The target is a bacterial protein containing an HMA (heavy-metal-associated) domain, and the binder is a nanobody.

Target sequence: MADQKVTLKVENMSCGHCSGMVQRTLEGIDGLKDISVDLEGKKAVFSADPSLAQTAADAVTDAGYPASVA

Starting nanobody: QVQLVESGGGSVQAGGSLRLSCAASGKDLFLMAMGWFRQAPGKEREGVAALRVATGKTYYADSVKGRFTVSLDNAKNTVYLQMNSLKPEDTALYYCAAVSRYSKDILSVNNYNYWGQGTQVTVSA

Predicted starting complex, target first:
């Protein structure tokens, strides 16, 4: 299955430290590539198998930043 | 690279209490979960109690609920296990564990990649 672009909507992400924590959280998930966190846009984008989209949202939420698949 | 150092083990009579400590240290320290595991003679290592570092949410094995409390001192990167109402079946080598990746099953041994050397807890009848 080819990887696809996944976008998460991320709340509580108000500063560079917050976006850095979201970045590191996503880096801890096997199968996510090309991770980019947009602080101003309050979203995170990465390439992954679509089956990992909810796992990524759950991980970011468990890190203290409520997230959902856009 | 994460180093974990446990302390606080010892011998106690049934009904007694012990508090275990585990200090985490390392370069670029980033942890998603920390917890306590134990291994009794002849048995497999099992999850006892763990927490999510960012939120402080705690999880317990059914056999220790209401008796054990896991907690974290973020300033010292130290996780504790307060063990009350100890029973002889709690006798085991207790391991501190930590992980930098996400897993929904926070009490599974297979999800942890940093381990301490273990501290012995012995509960006599």
């Amino acid at each position: 299955m080819a990887d696809q672009k996944v976008t998460l909507k991320v709340e509580n992400m108000s500063c560079g430290h917050c976006s850095g924590m979201v970045q590191r959280t996503l880096e801890g998930i096997d199968g996510l590539k090309d991770i980019s966190v947009d602080l101003e846009g309050k979203k995170a984008v990465f390439s992954a198998d679509p089956s990992l989209a909810q796992t990524a949202a759950d991980a970011v939420t468990d890190a203290g930043y409520p997230a959902s698949v856009a | 690279q994460v180093q974990l150092v446990e302390s606080g083990g010892g011998s106690v009579q049934a009904g007694g209490s012990l508090r275990l400590s585990c200090a985490a240290s390392g370069k670029d320290l980033f942890l998603m979960a920390m917890g306590w595991f134990r291994q009794a003679p002849g048995k497999e290592r099992e999850g006892v109690a763990a927490l999510r570092v960012a939120t402080g949410k705690t999880y317990y094995a059914d056999s220790v609920k209401g008796r054990f409390t896991v907690s974290l001192d973020n300033a010292k990167n130290t996780v504790y296990l307060q063990m009350n109402s100890l029973k002889p079946e709690d006798t085991a080598l207790y391991y501190c564990a930590a992980v930098s990746r996400y897993s929904k099953d926070i009490l599974s041994v297979n999800n942890y990649n940093y381990w301490g050397q273990g501290t012995q807890v012995t509960v006599s009848a």

The target site spans two helical stretches, one from Met21 to Gly28 and the other from Gln54 to Ala63, along with the loop residues Ile29, Asp30, Gly64 and Tyr65. Numbering is sequential along each chain, with no antibody scheme applied.

Every structure here, like every gain, loss or lack of effect, is computed rather than measured. Each variant is made from the working design, the best one so far, and compared with it. The starting nanobody has no reliable modelled position on the target, so its contacts are unknown.

## Variant 1

Q: R52N replaces a long, positive side chain in the binder's CDR2 with a short, neutral amide. What happens?

A: Predicted affinity falls. The variant cannot be placed reliably either, so no contact explains the loss.

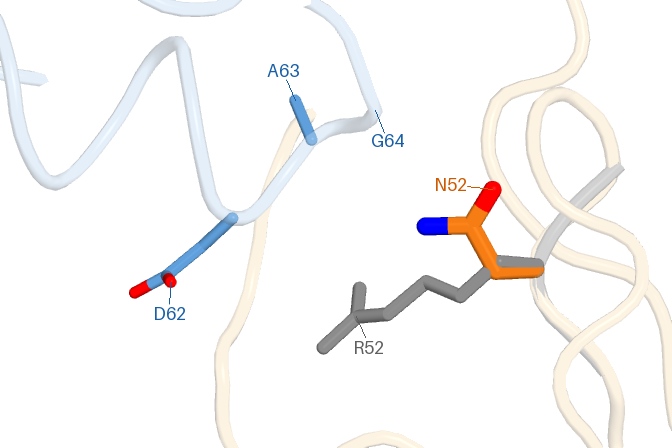
R52N near target Asp62, Ala63 and Gly64, with the old binder laid onto the new pose, the old side chain gray, the new one orange and target residues blue. The close-ups each come from a single predicted structure, whose polar contacts are dashed; the discussion ignores those that don't recur across predictions.

## Variant 2

Q: What about R52K, which keeps the positive charge at that position?

A: Computed binding is about the same, and Arg52 stays. Set beside R52N, this suggests that charge or length matters here, though the pose remains uncertain.

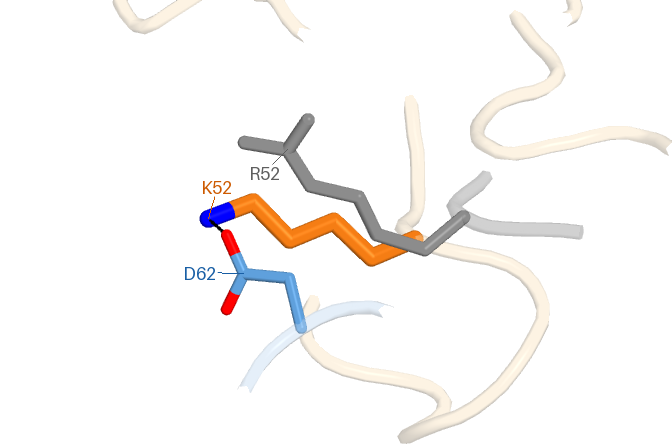
R52K beside target Asp62.

## Variant 3

Q: K104F trades a flexible, charged lysine in CDR3 for an aromatic ring. How does it fare?

A: The change is predicted to diminish binding. Losing a polar tip may be the cost, but there is no dependable structure to check.

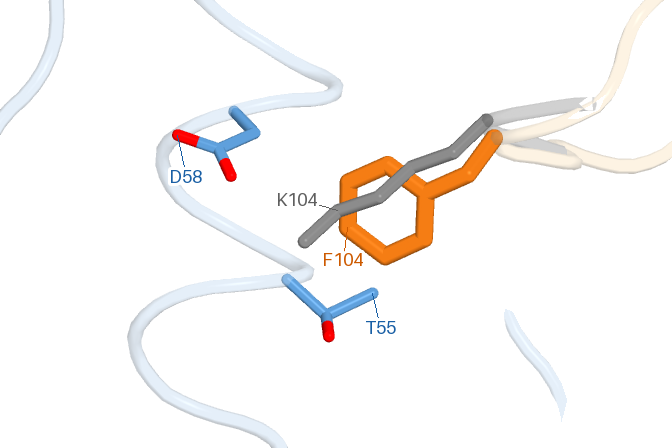
K104F with target Thr55 and Asp58.

## Variant 4

Q: A54I adds hydrophobic bulk to CDR2. What is the effect?

A: Predicted affinity is essentially unchanged, so Ala54 stays. How the nanobody sits is still unresolved.

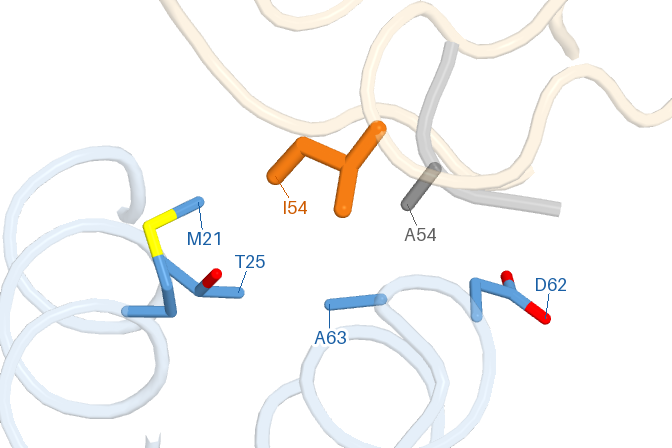
A54I among target Met21, Thr25, Asp62 and Ala63.

## Variant 5

Q: Y102L swaps a CDR3 tyrosine for a branched aliphatic residue. Which way does the prediction move?

A: Computed binding goes down. The ring or its hydroxyl may be useful, although no contacts can be assigned.

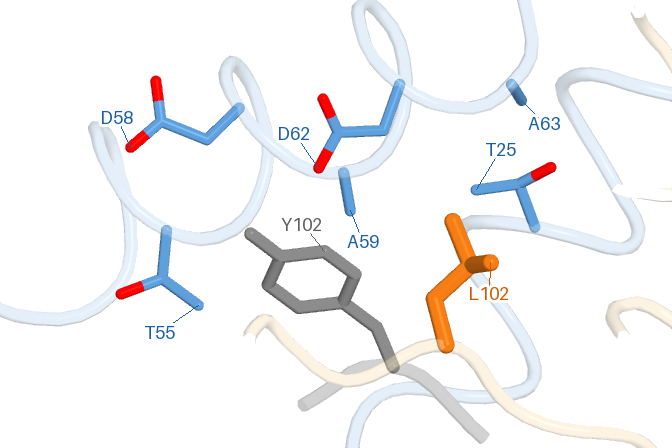
Y102L with target Thr25, Thr55, Ala59 and Asp62.

## Variant 6

Q: D28N+F30N removes a negative charge and an aromatic ring from CDR1. What follows?

A: Predicted affinity is lower. The pose is unsettled, and the effects of the two changes cannot be separated.

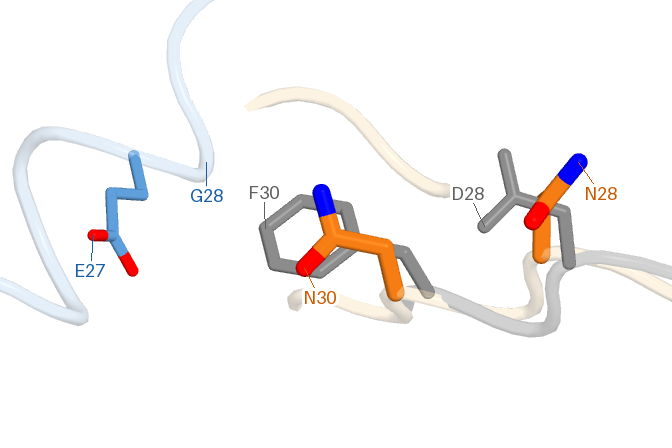
D28N+F30N near target Glu27 and Gly28, with the old binder laid onto the new pose.

## Variant 7

Q: M32S+R52H+R101Q alters all three CDRs, removing a methionine and two arginines. What is the result?

A: Together they are predicted to diminish binding. Reduced positive charge could suit this acidic site poorly, but no trustworthy pose supports that inference.

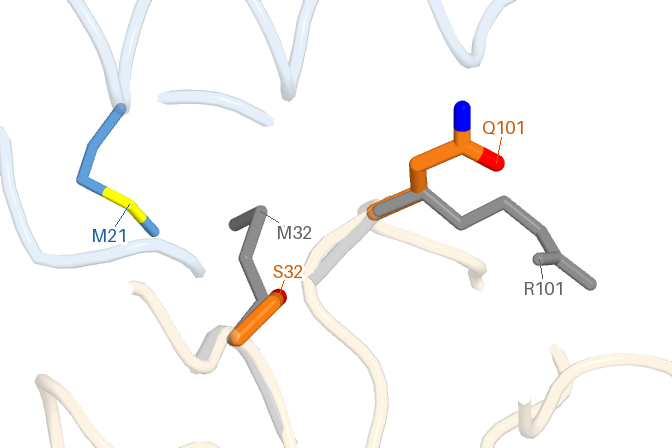
M32S and R101Q with target Met21, the old binder superimposed on the new pose.

## Variant 8

Q: D28L makes an acidic CDR1 position hydrophobic. How does the design respond?

A: Predicted affinity falls, for reasons the uncertain structure does not reveal. The starting nanobody remains the working design.

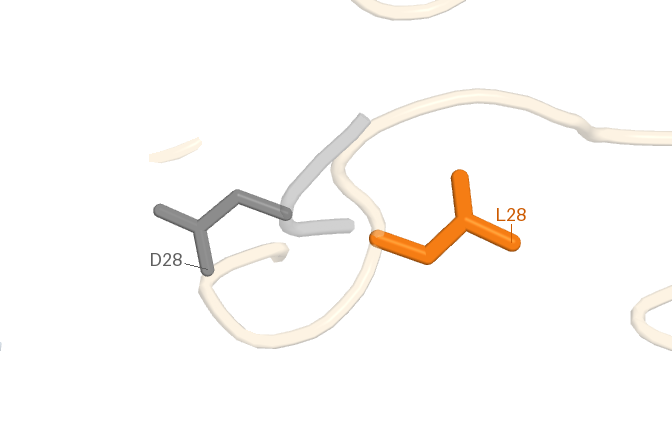
D28L, with the old binder laid onto the new pose and no target residue close enough to draw.

## Variant 9

Q: F30W+Y102N+K104R enlarges a CDR1 ring, and puts an amide and an arginine into CDR3. What does the combination do?

A: Computed binding goes down, again without a reliable pose. Removing binder Tyr102 may contribute, given Y102L, but no change is isolated here.

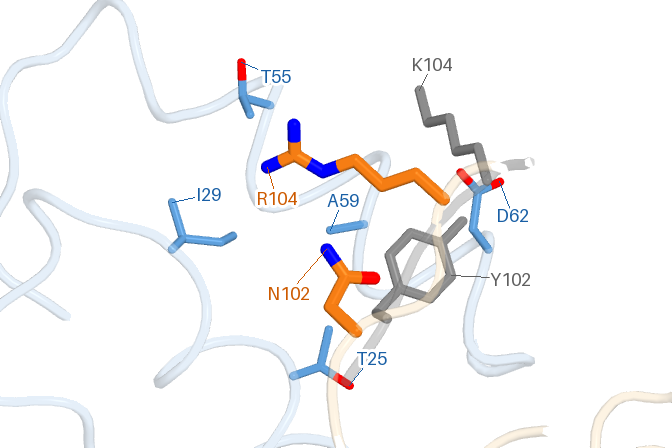
Y102N and K104R near target Thr25, Ile29, Thr55, Ala59 and Asp62, with the old binder laid onto the new pose.

## Variant 10

Q: M32L+A33S+K104R combines two modest CDR1 changes with arginine in CDR3. The old residues have no known contacts. What happens?

A: Predicted affinity rises, and this becomes the working design, now with a well-defined pose. Binder Arg104 forms a salt bridge with target Asp58, and both packs against and hydrogen-bonds to target Thr55. Binder Leu32 only grazes target Thr25, while binder Ser33 makes no consistent contact.

Arginine's broad, charged tip plausibly suits the neighbouring acid and hydroxyl. Still, K104R also appears in variant 9, and the gain can be credited only to the whole set.

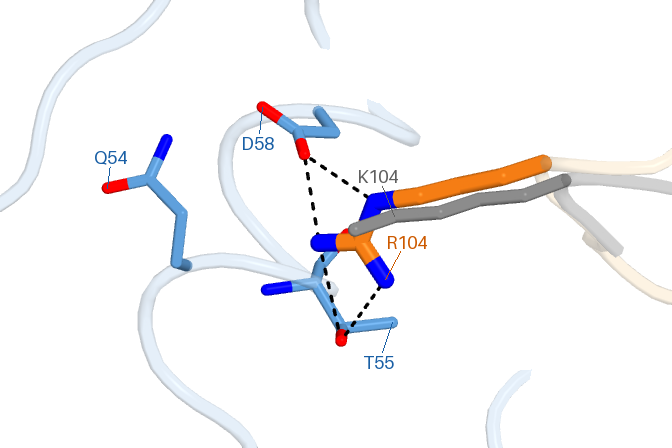
K104R with target Gln54, Thr55 and Asp58.

## Variant 11

Q: T55S removes a methyl group from the binder's own Thr55, a CDR2 residue that lightly brushes target Asp62 and Gly64. What is the effect?

A: The change is predicted to boost binding and is kept. Binder Ser55 hydrogen-bonds to the backbone of target Asp62 and rests against target Ala63. The smaller side chain probably lets the hydroxyl approach more closely.

The gain comes despite losses elsewhere: binder Asp28 gives up a salt bridge with target Arg24, and binder Tyr102 no longer packs against target Asp58.

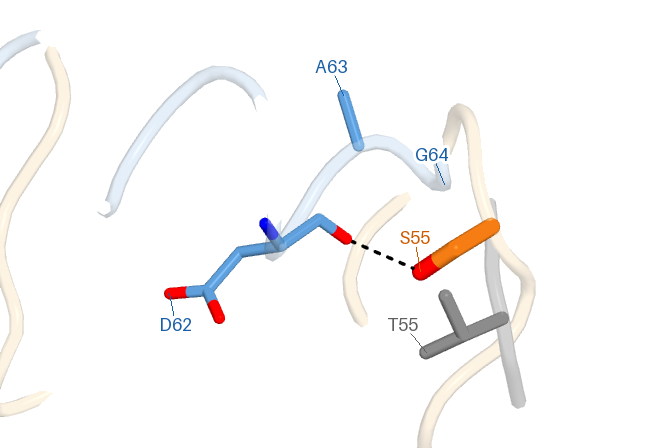
Binder T55S beside target Asp62, Ala63 and Gly64.

## Variant 12

Q: Y102E puts an acid in CDR3. The old tyrosine lies against target Thr55, Ala59 and Asp62, hydrogen-bonds to Asp62, and shares a backbone-to-backbone hydrogen bond with target Gly28. How does glutamate fare?

A: Predicted affinity falls sharply, and the nanobody loses its defined pose. Glutamate probably sacrifices the ring's packing while bringing negative charge close to target Asp58 and Asp62.

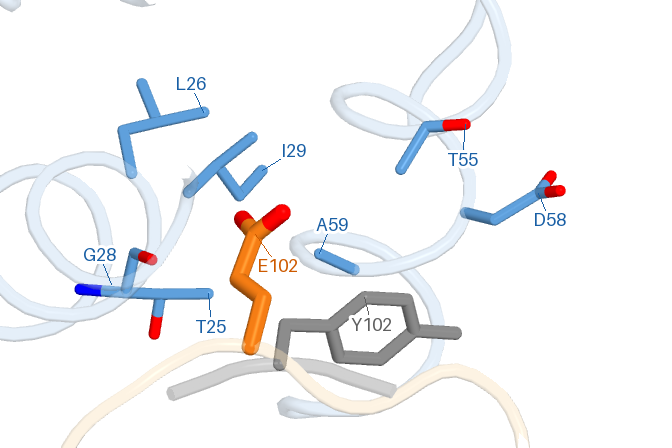
Y102E laid onto the earlier design's pose, near target Thr25, Gly28, Thr55, Asp58 and Ala59.

## Variant 13

Q: L32V+Y102F shortens binder Leu32, which just reaches target Thr25 and Gly28, and removes the hydroxyl from the tyrosine that hydrogen-bonds to target Asp62. What follows?

A: Computed binding goes down steeply, no reliable pose remains, and the pair is dropped. Phenylalanine keeps the ring but cannot make a side-chain hydrogen bond, which suggests that the hydroxyl matters. Valine may also be responsible, since neither change is tested alone.

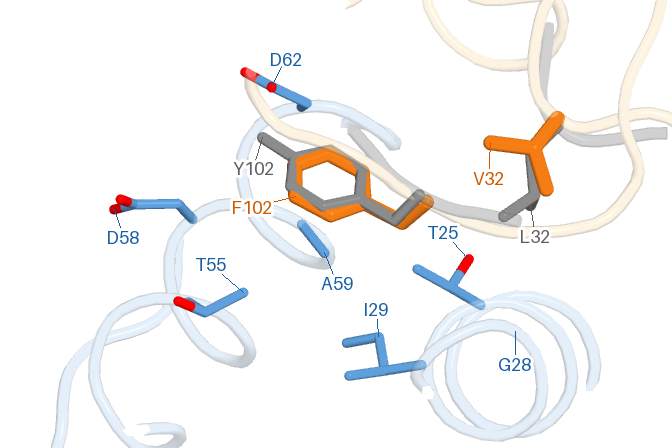
L32V+Y102F with target Thr25, Gly28, Thr55, Ala59 and Asp62.

## Variant 14

Q: F30K+A54V replaces binder Phe30, which leans on target Arg24, and enlarges binder Ala54, which sits against target Ala63. What is the result?

A: Predicted affinity is higher, and both changes join the working design. Binder Val54 packs against target Met21 as well as Ala63, while binder Lys30 only skims target Arg24 and Glu27. That arginine also gains a backbone hydrogen bond from binder Leu31 and packing from binder Leu32.

Valine may fill a small hydrophobic patch, and CDR1 may settle closer without the ring. Since A54I is neutral in the starting design, extra bulk alone is an uncertain explanation.

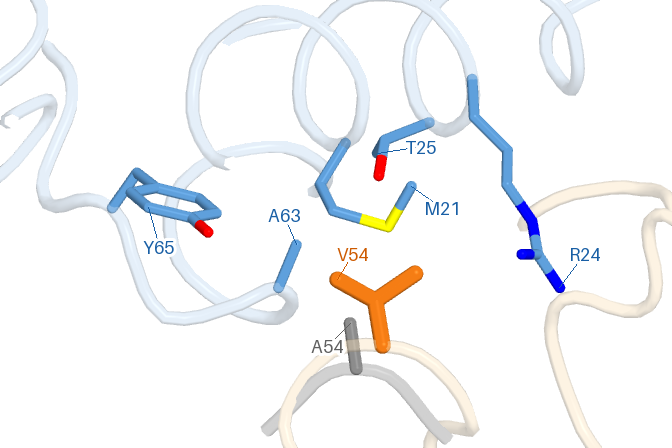
A54V among target Met21, Arg24, Thr25, Ala63 and Tyr65.

## Variant 15

Q: R52L+S55T+R104K replaces binder Arg52, which packs against target Asp62 and forms a salt bridge with it. It also reverts binder Ser55, in contact with target Asp62 and Ala63, and binder Arg104, in contact with target Thr55 and Asp58. What happens?

A: The set is predicted to diminish binding greatly, and the working design stands. The pose becomes uncertain. Leucine cannot form the salt bridge, and S55T undoes an earlier gain, so several losses probably add up, in unknown proportions.

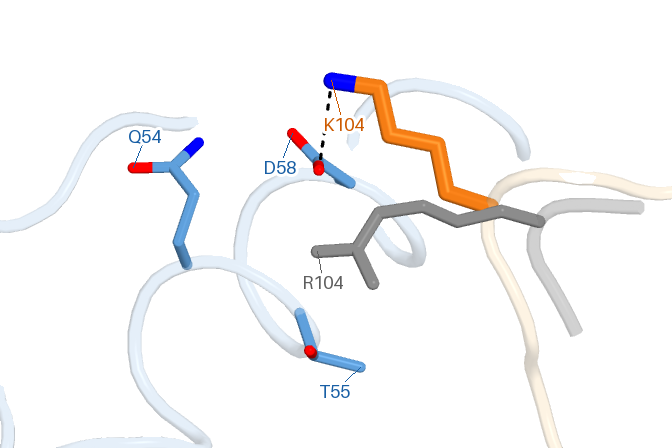
R104K with target Gln54, Thr55 and Asp58.

## Variant 16

Q: R104Y puts a neutral aromatic residue in place of the arginine that pairs with target Asp58 and both packs against and hydrogen-bonds to target Thr55. How does it fare?

A: Computed binding goes up, and the change is kept. Binder Tyr104 lies against target Thr55 and Asp58 and hydrogen-bonds to Asp58, so a salt bridge appears unnecessary here.

A flat surface carrying a hydrogen-bond donor may be what counts. Arginine and tyrosine offer both features, whereas lysine lacks the surface and phenylalanine the donor, although K104F is tested only in the starting design.

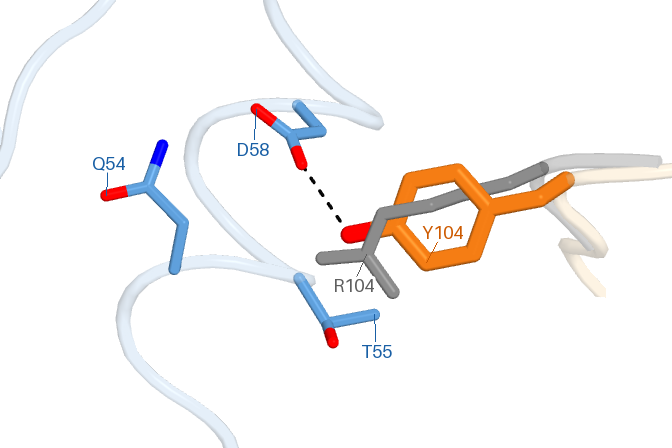
R104Y with target Gln54, Thr55 and Asp58.

## The final design

The best design is variant 16, which carries F30K+M32L+A33S+A54V+T55S+K104Y relative to the start. Its predicted affinity is far higher, and its interface is modelled with confidence.

Final sequence: QVQLVESGGGSVQAGGSLRLSCAASGKDLKLLSMGWFRQAPGKEREGVAALRVVSGKTYYADSVKGRFTVSLDNAKNTVYLQMNSLKPEDTALYYCAAVSRYSYDILSVNNYNYWGQGTQVTVSA

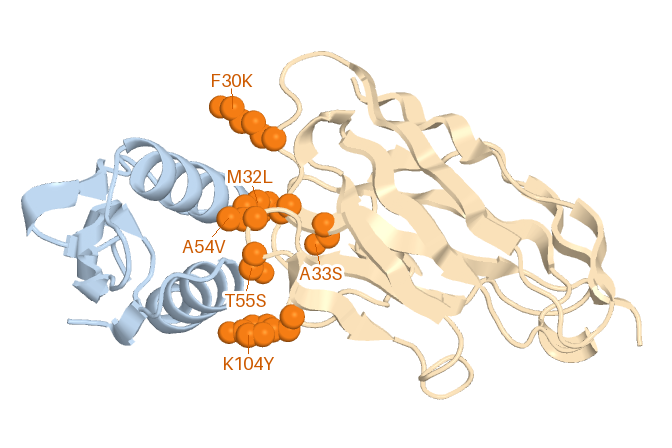
The whole final complex, with the target pale blue, the binder pale orange and side chains that differ from the start as orange spheres.

## What this target wants

In CDR3, the predictions favor tyrosines at binder positions 102 and 104. They pack along the target helix bearing Thr55 and hydrogen-bond to its Asp62 and Asp58, respectively.

In CDR2, they favor a long, positive residue at 52 to pair with target Asp62, and a small serine at 55 to reach that residue's backbone. A compact hydrophobic residue such as valine at 54 fits against target Met21 and Ala63.

In CDR1, binder Lys30 ends up in a salt bridge with target Glu27, binder Leu31 makes a backbone hydrogen bond to target Arg24, and binder Leu32 packs against target Arg24 and Thr25. The choices at binder positions 30, 32, 33 and 54 are less certain, because each arrives with other changes.

The predictions argue against replacing binder Tyr102, especially with an acid, and against removing the positive charge at 52, restoring threonine at 55 or using phenylalanine at 104. They also favor keeping binder Asp28, although the final contacts do not explain why.